# Reshaping a minibinder for an Ostreococcus tRNA deaminase

The target is tRNA(adenine(34)) deaminase from Ostreococcus: MSRVSVVRAALAGARAWTRERARGRGPGARGRRSGATTRAVEGSSDGSGSSDESSDGSTASTASLDASRMRRALEIARFGGARGEVPIGAVIVENDTGRVVAACANACERDGDPTAHAELRAIRMGAETLGNWRHLRKTTMYVTLEPCAMCAGGILQARVGRVVYGAKNALLGADGSWVSVLRKSDAVDESAATTTRPHAFSPDLDVTGGVLAEETGALMKEFFRARRERPMGDAGRFEEKG

The starting binder has 72 residues: MKEYIEDDIKVEDNGKRYIVKSEAAIMEYEEGEDPDEYELRFIPLNEDDIEAVERFMAKAFQLLDKLLEEKK

The two are predicted to dock like this:
Amino acid sequence: MSRVSVVRAALAGARAWTRERARGRGPGARGRRSGATTRAVEGSSDGSGSSDESSDGSTASTASLDASRMRRALEIARFGGARGEVPIGAVIVENDTGRVVAACANACERDGDPTAHAELRAIRMGAETLGNWRHLRKTTMYVTLEPCAMCAGGILQARVGRVVYGAKNALLGADGSWVSVLRKSDAVDESAATTTRPHAFSPDLDVTGGVLAEETGALMKEFFRARRERPMGDAGRFEEKG
Amino acid sequence: MKEYIEDDIKVEDNGKRYIVKSEAAIMEYEEGEDPDEYELRFIPLNEDDIEAVERFMAKAFQLLDKLLEEKK
Repeated sequence: MSRVSVVRAALAGARAWTRERARGRGPGARGRRSGATTRAVEGSSDGSGSSDESSDGSTASTASLDASRMRRALEIARFGGARGEVPIGAVIVENDTGRVVAACANACERDGDPTAHAELRAIRMGAETLGNWRHLRKTTMYVTLEPCAMCAGGILQARVGRVVYGAKNALLGADGSWVSVLRKSDAVDESAATTTRPHAFSPDLDVTGGVLAEETGALMKEFFRARRERPMGDAGRFEEKG
Repeated sequence: MKEYIEDDIKVEDNGKRYIVKSEAAIMEYEEGEDPDEYELRFIPLNEDDIEAVERFMAKAFQLLDKLLEEKK
């Protein structure tokens, strides 16, 4: 049996595809009017991500692009989830062109490595693809879940220019959920002990959270619910195949 | 219809449908009825080499972005 038969079977099984708008400002771009979809996302720019306003309607365009790119991160998260990883995906793009230089899922189970998180793997892939890791400062990382403290440190160390994340990570998130590492805390409880300096390598890190938070959060919830409902007594795995 | 290969990735361009494929996976883009809508299908083929699939996804997104930009 040739590989052609395998490809046809795989195509027939592709149920997890995501509908996503084309990148374009063409005639049909008005179907996603920024005014009508200006929802809270525009308010979530909250000044941290808007310092470099490229002009025209880039704010609304930025929110639309962020959502589109988070859906790509969701696709790789689903790929990892189908293989038994916690379904977190990270995509890194160049700011100037939108070129994708990394797309990674968690690989903790595959590698037996509890630090093999999507964010760190994406940083390594992106640095390799760029050929000069210092170019990461002109990139944006899209990750489906608020980074933990480890990955937040890695993002800062790598000098990634901007981070966009989906759902909050209530237990371990490092953008204020558990600790504030990615950026200065916005807490109004000012004590002298909470005064922090910007990170030495990434003093201007741009952070946006909550992009597609319901969808990215739902993927996490579905994954852990499915694990609880299929006890590890037999094969110890989810039976879904790709 | 255009076909070409770049680093083991074959691209088939049918104007409204693009197929980007390698030994690791297939990604299909198909323009919807609304010019601003499309469908994206992703079919992993290599269950043993996750990094090959991931590198394919990054390259496929990159190639699709280029192809869509050229249609402007």

The site is largely helical and rich in arginine. The binder's helix lies against target I76, F79 and V100, and its acidic side chains pair with target R72, R110 and R121. Its strands reach target V7, L11, W17 and F79. All structures and binding effects described here are computed, and none is measured.

Each step makes one or more replacements in the working design, the best sequence up to that point.

## Step 1: L40F, I50L and E54L

With these three replacements, predicted affinity is far lower, and the variant cannot be placed reliably on the target. Strand residue L40 has no regular partner, while I50, in the helix, rests against target F79, R83 and R110. Nearby E54 touches target I76 and C104, hydrogen-bonds to the A105 backbone and forms a salt bridge with R121. Leucine can make neither polar bond, a plausible cost, though the other edits may contribute.

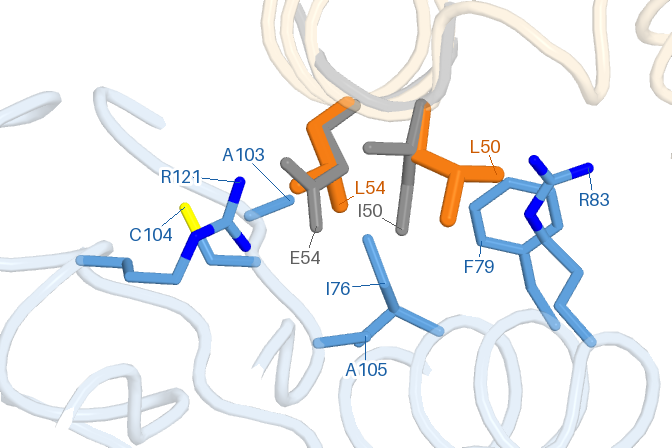
E54L and I50L overlaid on the earlier pose near target I76, F79 and R121, with old side chains gray, new ones orange and target residues blue. Here and below, any dashes link polar atoms that lie close in one sampled model; the text follows the consensus of the predictions, so the two can differ.

## Step 2: E54Q

E54Q alone is expected to give a much weaker binder, with no dependable pose. Glutamine keeps glutamate's length but drops its charge, which suggests that the pairing with target R121 matters.

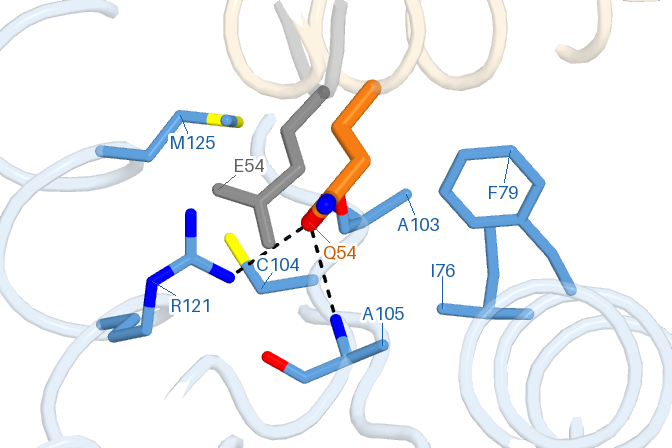
E54Q beside target C104, A105 and R121.

## Step 3: E37R and E47Q

Predicted affinity falls with this pair of loop replacements, and the binder's placement becomes uncertain. E37 has no lasting contact, and E47 makes a backbone hydrogen bond with target R83. Both edits make the binder more positive, which may suit an arginine-rich site poorly.

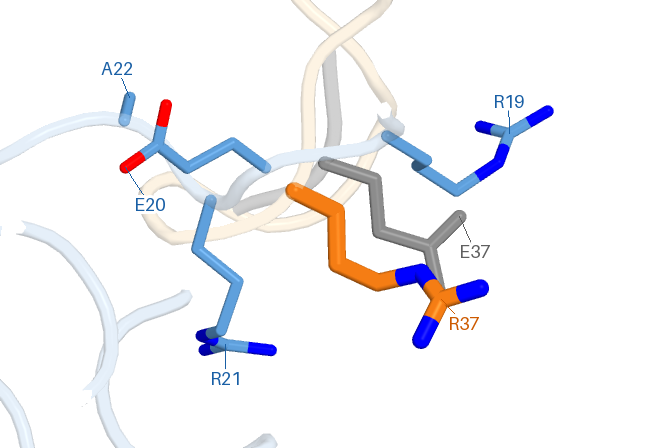
E37R overlaid on the earlier pose, near target R19, E20 and R21.

## Step 4: R41Q

The R41Q variant is expected to be a far weaker binder and finds no convincing position on the target. R41 sits in a strand without a consistent target partner, so the contacts do not explain the loss.

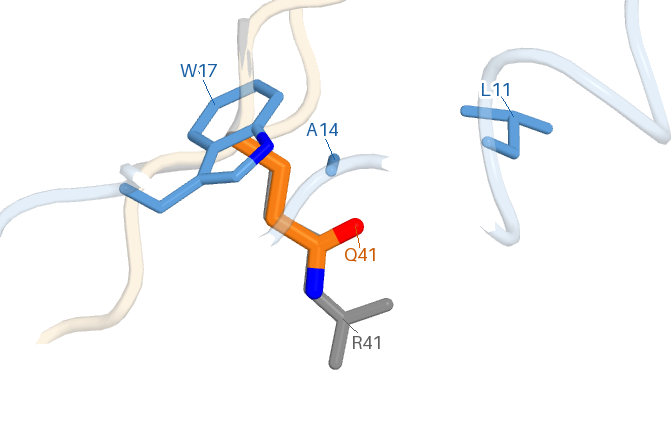
R41Q overlaid on the earlier pose, near target L11, A14 and W17.

## Step 5: I43K, E47R and E54R

Together these lower predicted affinity sharply, leaving no trustworthy pose. Strand residue I43 had offered a hydrophobic surface to target L11. The new arginines replace glutamates that faced target R83 and R121, so repulsion is a likely factor, though no single edit can be blamed.

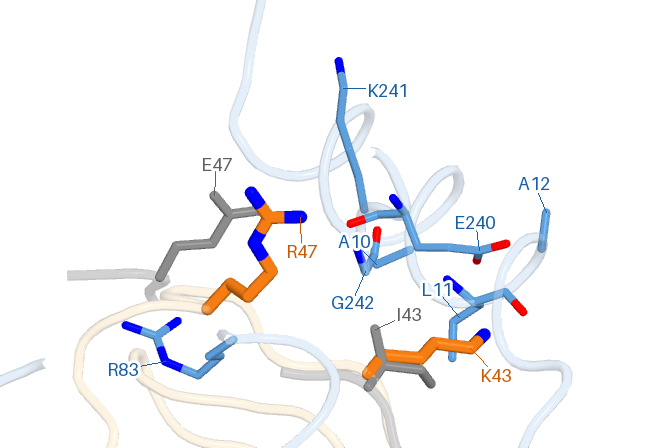
I43K and E47R overlaid on the earlier pose, near target L11 and R83.

## Step 6: E37L, Q62M and D65N

This trio is expected to make a much weaker binder, and its pose is unresolved. Loop residue E37 has no regular partner, but in the helix Q62 leans on target R99 and D65 pairs with target R72. Asparagine cannot keep that salt bridge, which is one possible cause.

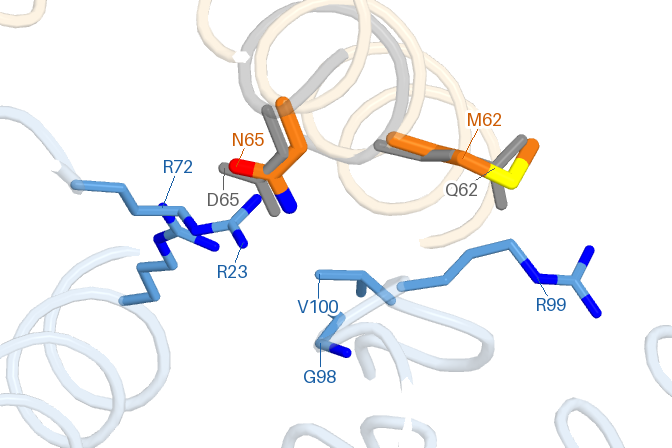
D65N and Q62M overlaid on the earlier pose, near target R72, R99 and V100.

## Step 7: R41Y and M57N

Predicted affinity is again far lower, with no reliable placement. In the helix, M57 lies against target E75 and I76, and a short, polar asparagine would probably fill that space poorly. Replacing R41 was costly by itself in step 4, however, so either edit could be responsible. The starting sequence remains the working design.

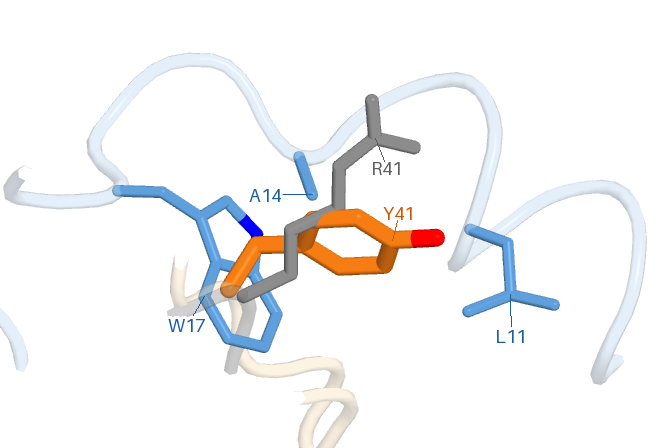
R41Y overlaid on the earlier pose, near target L11, A14 and W17.

## Step 8: Y38E

Y38E is expected to give a stronger binder and enters the working design. The tyrosine, on a strand, only grazes target R19, A22 and S68, and the glutamate just brushes S68. The binder repositions, bringing its L40 against target R72 and E75. Removing the bulky ring may let this strand settle closer.

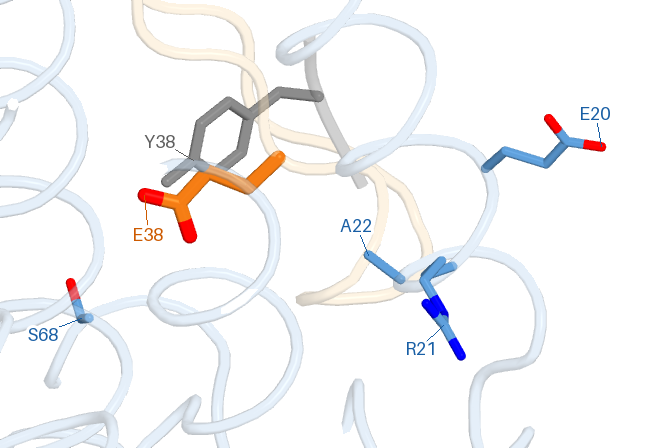
Y38E with target E20, R21, A22 and S68.

## Step 9: A25G

Predicted affinity rises with A25G, which is also kept. Neither residue at this strand position has a persistent target contact. The binder moves again, and its F42 now lies against target E75 and makes a backbone hydrogen bond with it. The effect appears indirect, perhaps through glycine's greater backbone freedom.

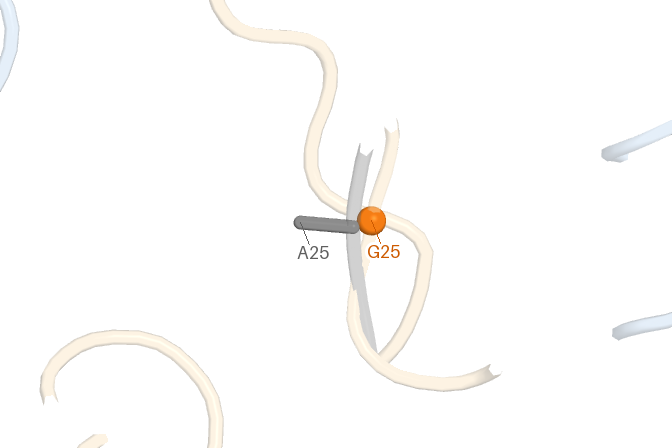
A25G, with the old binder overlaid on the new pose and no target residue near enough to draw.

## Step 10: E28L and F42L

These two strand replacements yield higher predicted affinity, and both carry forward. E28 has by now lost its initial contact with target L11, and L28 lightly touches target A10. L42 keeps the interactions with target E75 and adds F79, while binder F61 leaves target I76 as the pose adjusts. Leucine plausibly suits both nonpolar neighbours, but the separate contributions are unknown.

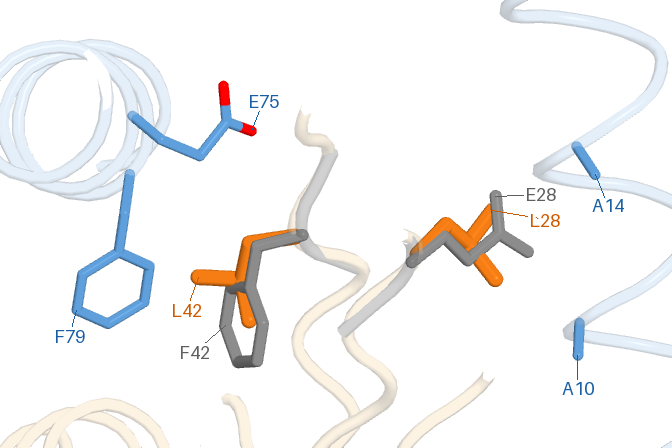
F42L and E28L near target A10, A14, E75 and F79, with the old binder overlaid on the new pose.

## Step 11: E38Q

Predicted affinity is about the same with E38Q, so glutamate stays. In the current pose, E38 hydrogen-bonds to target S68 and forms a salt bridge with R71. Glutamine keeps only the hydrogen bond, while a repositioning lets binder E12, N14 and R17 reach target R15, T18 and W17, respectively. Either the charge is dispensable or these contacts compensate.

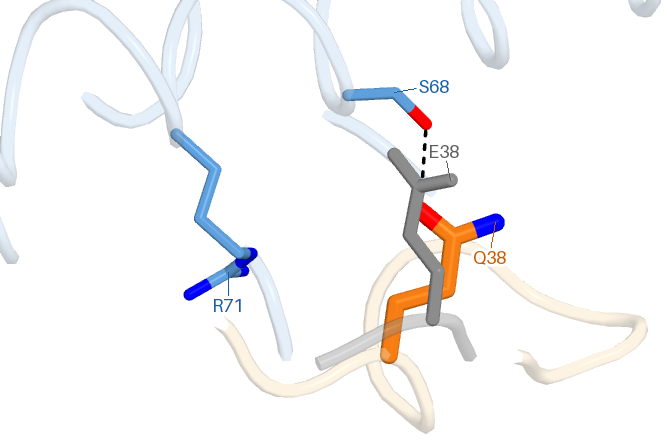
E38Q beside target S68 and R71.

## Step 12: D36K

The D36K variant is expected to be a much weaker binder and is set aside. Loop residue D36 makes a backbone hydrogen bond with target R71, whereas lysine holds no contact. Binder E38 also loses R71, although F61 regains target I76. A positive charge near R71 may push this loop away.

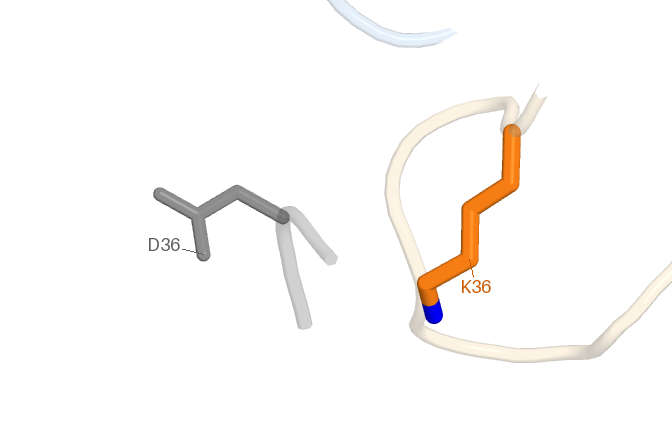
D36K, with the old binder overlaid on the new pose and no target residue within drawing range.

## Step 13: D36G

D36G leaves predicted affinity essentially unchanged and is not adopted. Glycine preserves the backbone bond with target R71. In the altered pose, binder E38 and E47 lose salt bridges to target R71 and R83, while binder E12, N14 and R17 engage the target helix around W17. The acid at position 36 seems optional, suggesting that lysine's problem was its own charge or bulk.

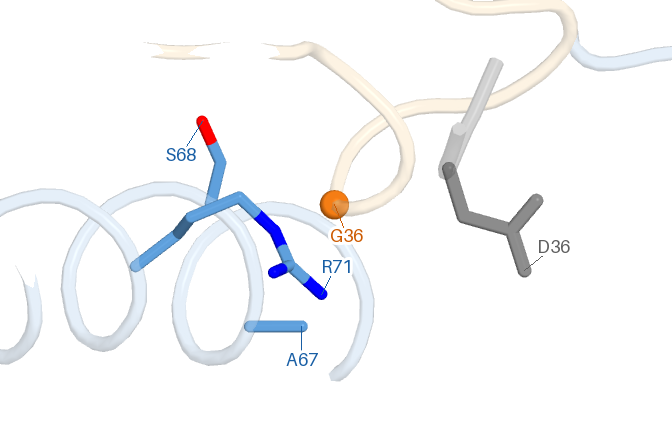
D36G near target A67, S68 and R71, with the old binder overlaid on the new pose.

## Step 14: N14Y, D36G and L40I

This combination is expected to be a stronger binder and becomes the working design. In a loop, Y14 rests on target T18, where N14 had no regular contact. G36 keeps its backbone bond, and I40 adds target R71 to its contacts with R72 and E75. Binder E12 pairs with target R15, binder R17 engages target W17, and the salt bridge from E38 to target R71 disappears.

D36G alone brought similar contacts without a predicted gain. That points toward the tyrosine's broad surface, the isoleucine's fit or the combination, without separating them.

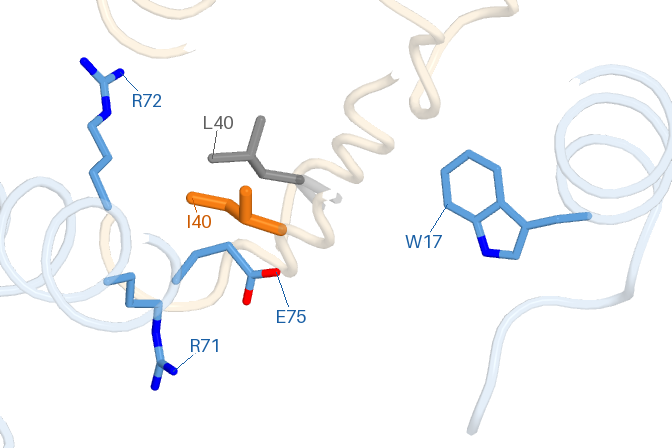
L40I with target W17, R71, R72 and E75.

## Step 15: E54D

Predicted affinity drops steeply with E54D, so E54 stays. Aspartate keeps the salt bridge to target R121 and touches M125, but loses A103, C104 and the hydrogen bond to the A105 backbone. Binder I50 also loses target F79, and M57 trades target E75 for A103. Taken with E54Q, this suggests that the position needs both glutamate's charge and its reach.

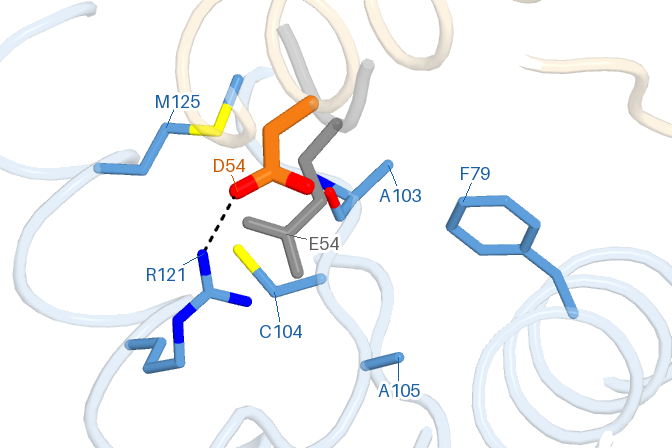
E54D among target A103, C104, A105, R121 and M125.

## Step 16: Q62R

Q62R makes little difference to predicted affinity and is not kept. Like glutamine, arginine lies against target R99 and V100 and hydrogen-bonds to the V100 backbone. Those retained contacts may be why its positive charge is tolerated beside R99.

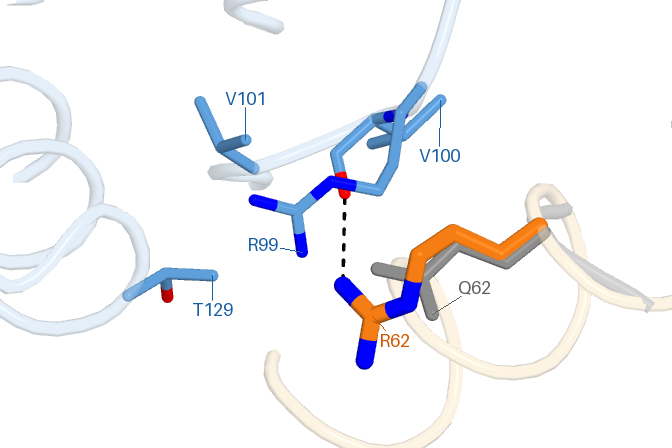
Q62R beside target R99 and V100.

## Step 17: K21M and E33V

The pair is expected to produce a far weaker binder and is dropped. Strand residue K21 sits near the similarly charged target R15, and methionine instead meets target G13, A14 and W17. In a loop, E33 skims target R25, while valine has no partner. The binder relocates and gains some contacts, but E12, Y14 and R17 lose theirs or, for R17, a hydrogen bond to target W17. That rearrangement may outweigh any relief from repulsion.

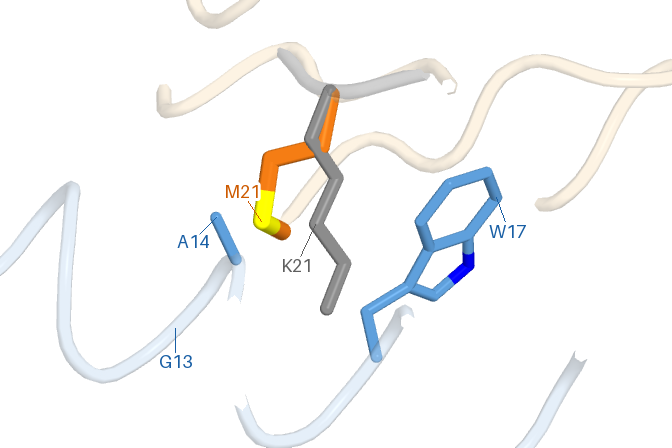
K21M near target G13, A14 and W17, with the old binder overlaid on the new pose.

## Step 18: L28Y, R41Q and L42Q

With these strand replacements, predicted affinity is much lower, and the working design stands. L28, now nestled against target A14 and W17, gives way to a tyrosine that meets R3 and V7. Q42 keeps target E75 but loses F79, and position 41 remains marginal. Despite new contacts elsewhere, the links from binder E12, Y14 and R17 to the target helix are disrupted. Lost hydrophobic packing may contribute, but R41Q was already damaging alone in the starting design.

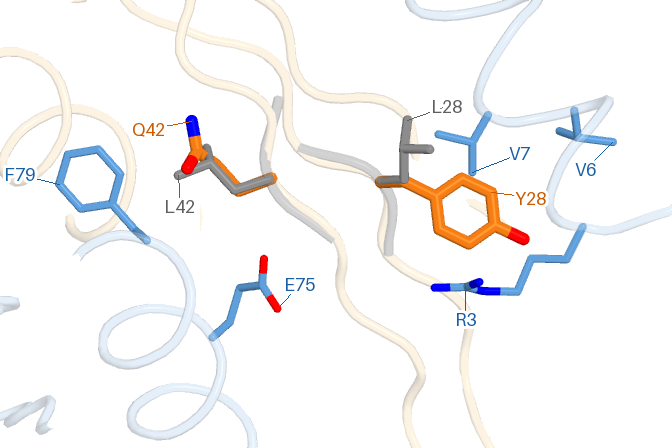
L28Y and L42Q near target R3, V7, E75 and F79, with the old binder overlaid on the new pose.

## The final design

The best design comes from step 14 and carries N14Y, A25G, E28L, D36G, Y38E, L40I and F42L. It is expected to be a much stronger binder than the start, and its interface is modelled with confidence.

Its sequence is: MKEYIEDDIKVEDYGKRYIVKSEAGIMLYEEGEDPGEEEIRLIPLNEDDIEAVERFMAKAFQLLDKLLEEKK

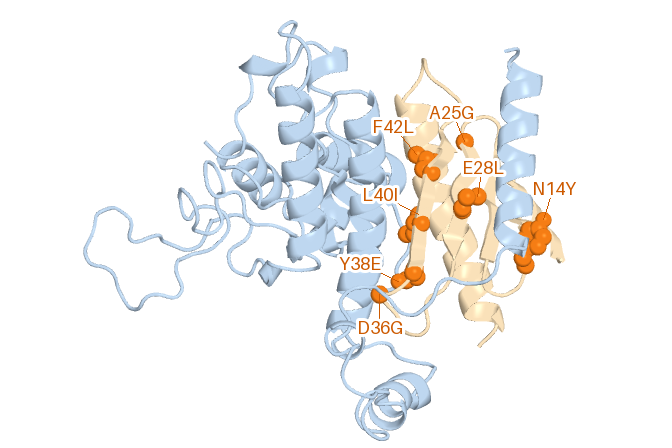
The final complex, with the target pale blue, the binder pale orange and side chains that differ from the start as orange spheres.

## What this target wants

The predictions favor keeping the binder's helix as it is. E54 has the clearest support, with the charge to pair with target R121 and the length to reach the A105 backbone. Hydrophobic I50, V53, M57 and F61 cover target F79, I76 and V100, while E51 and D65 meet target R110 and R72, though these positions were not tested singly.

On the strands, the favored design has aliphatic side chains at 28, 40 and 42, facing target W17, R72 and F79, with glycine at 25 and tyrosine at loop position 14. Position 38 accepts glutamate or glutamine, 36 aspartate or glycine, and 62 glutamine or arginine.

The predictions argue against shortening or neutralizing E54, placing lysine at 36, or replacing R41 despite its scant contacts. They also advise caution with edits that pull the binder's strands away from target R15, W17 and T18.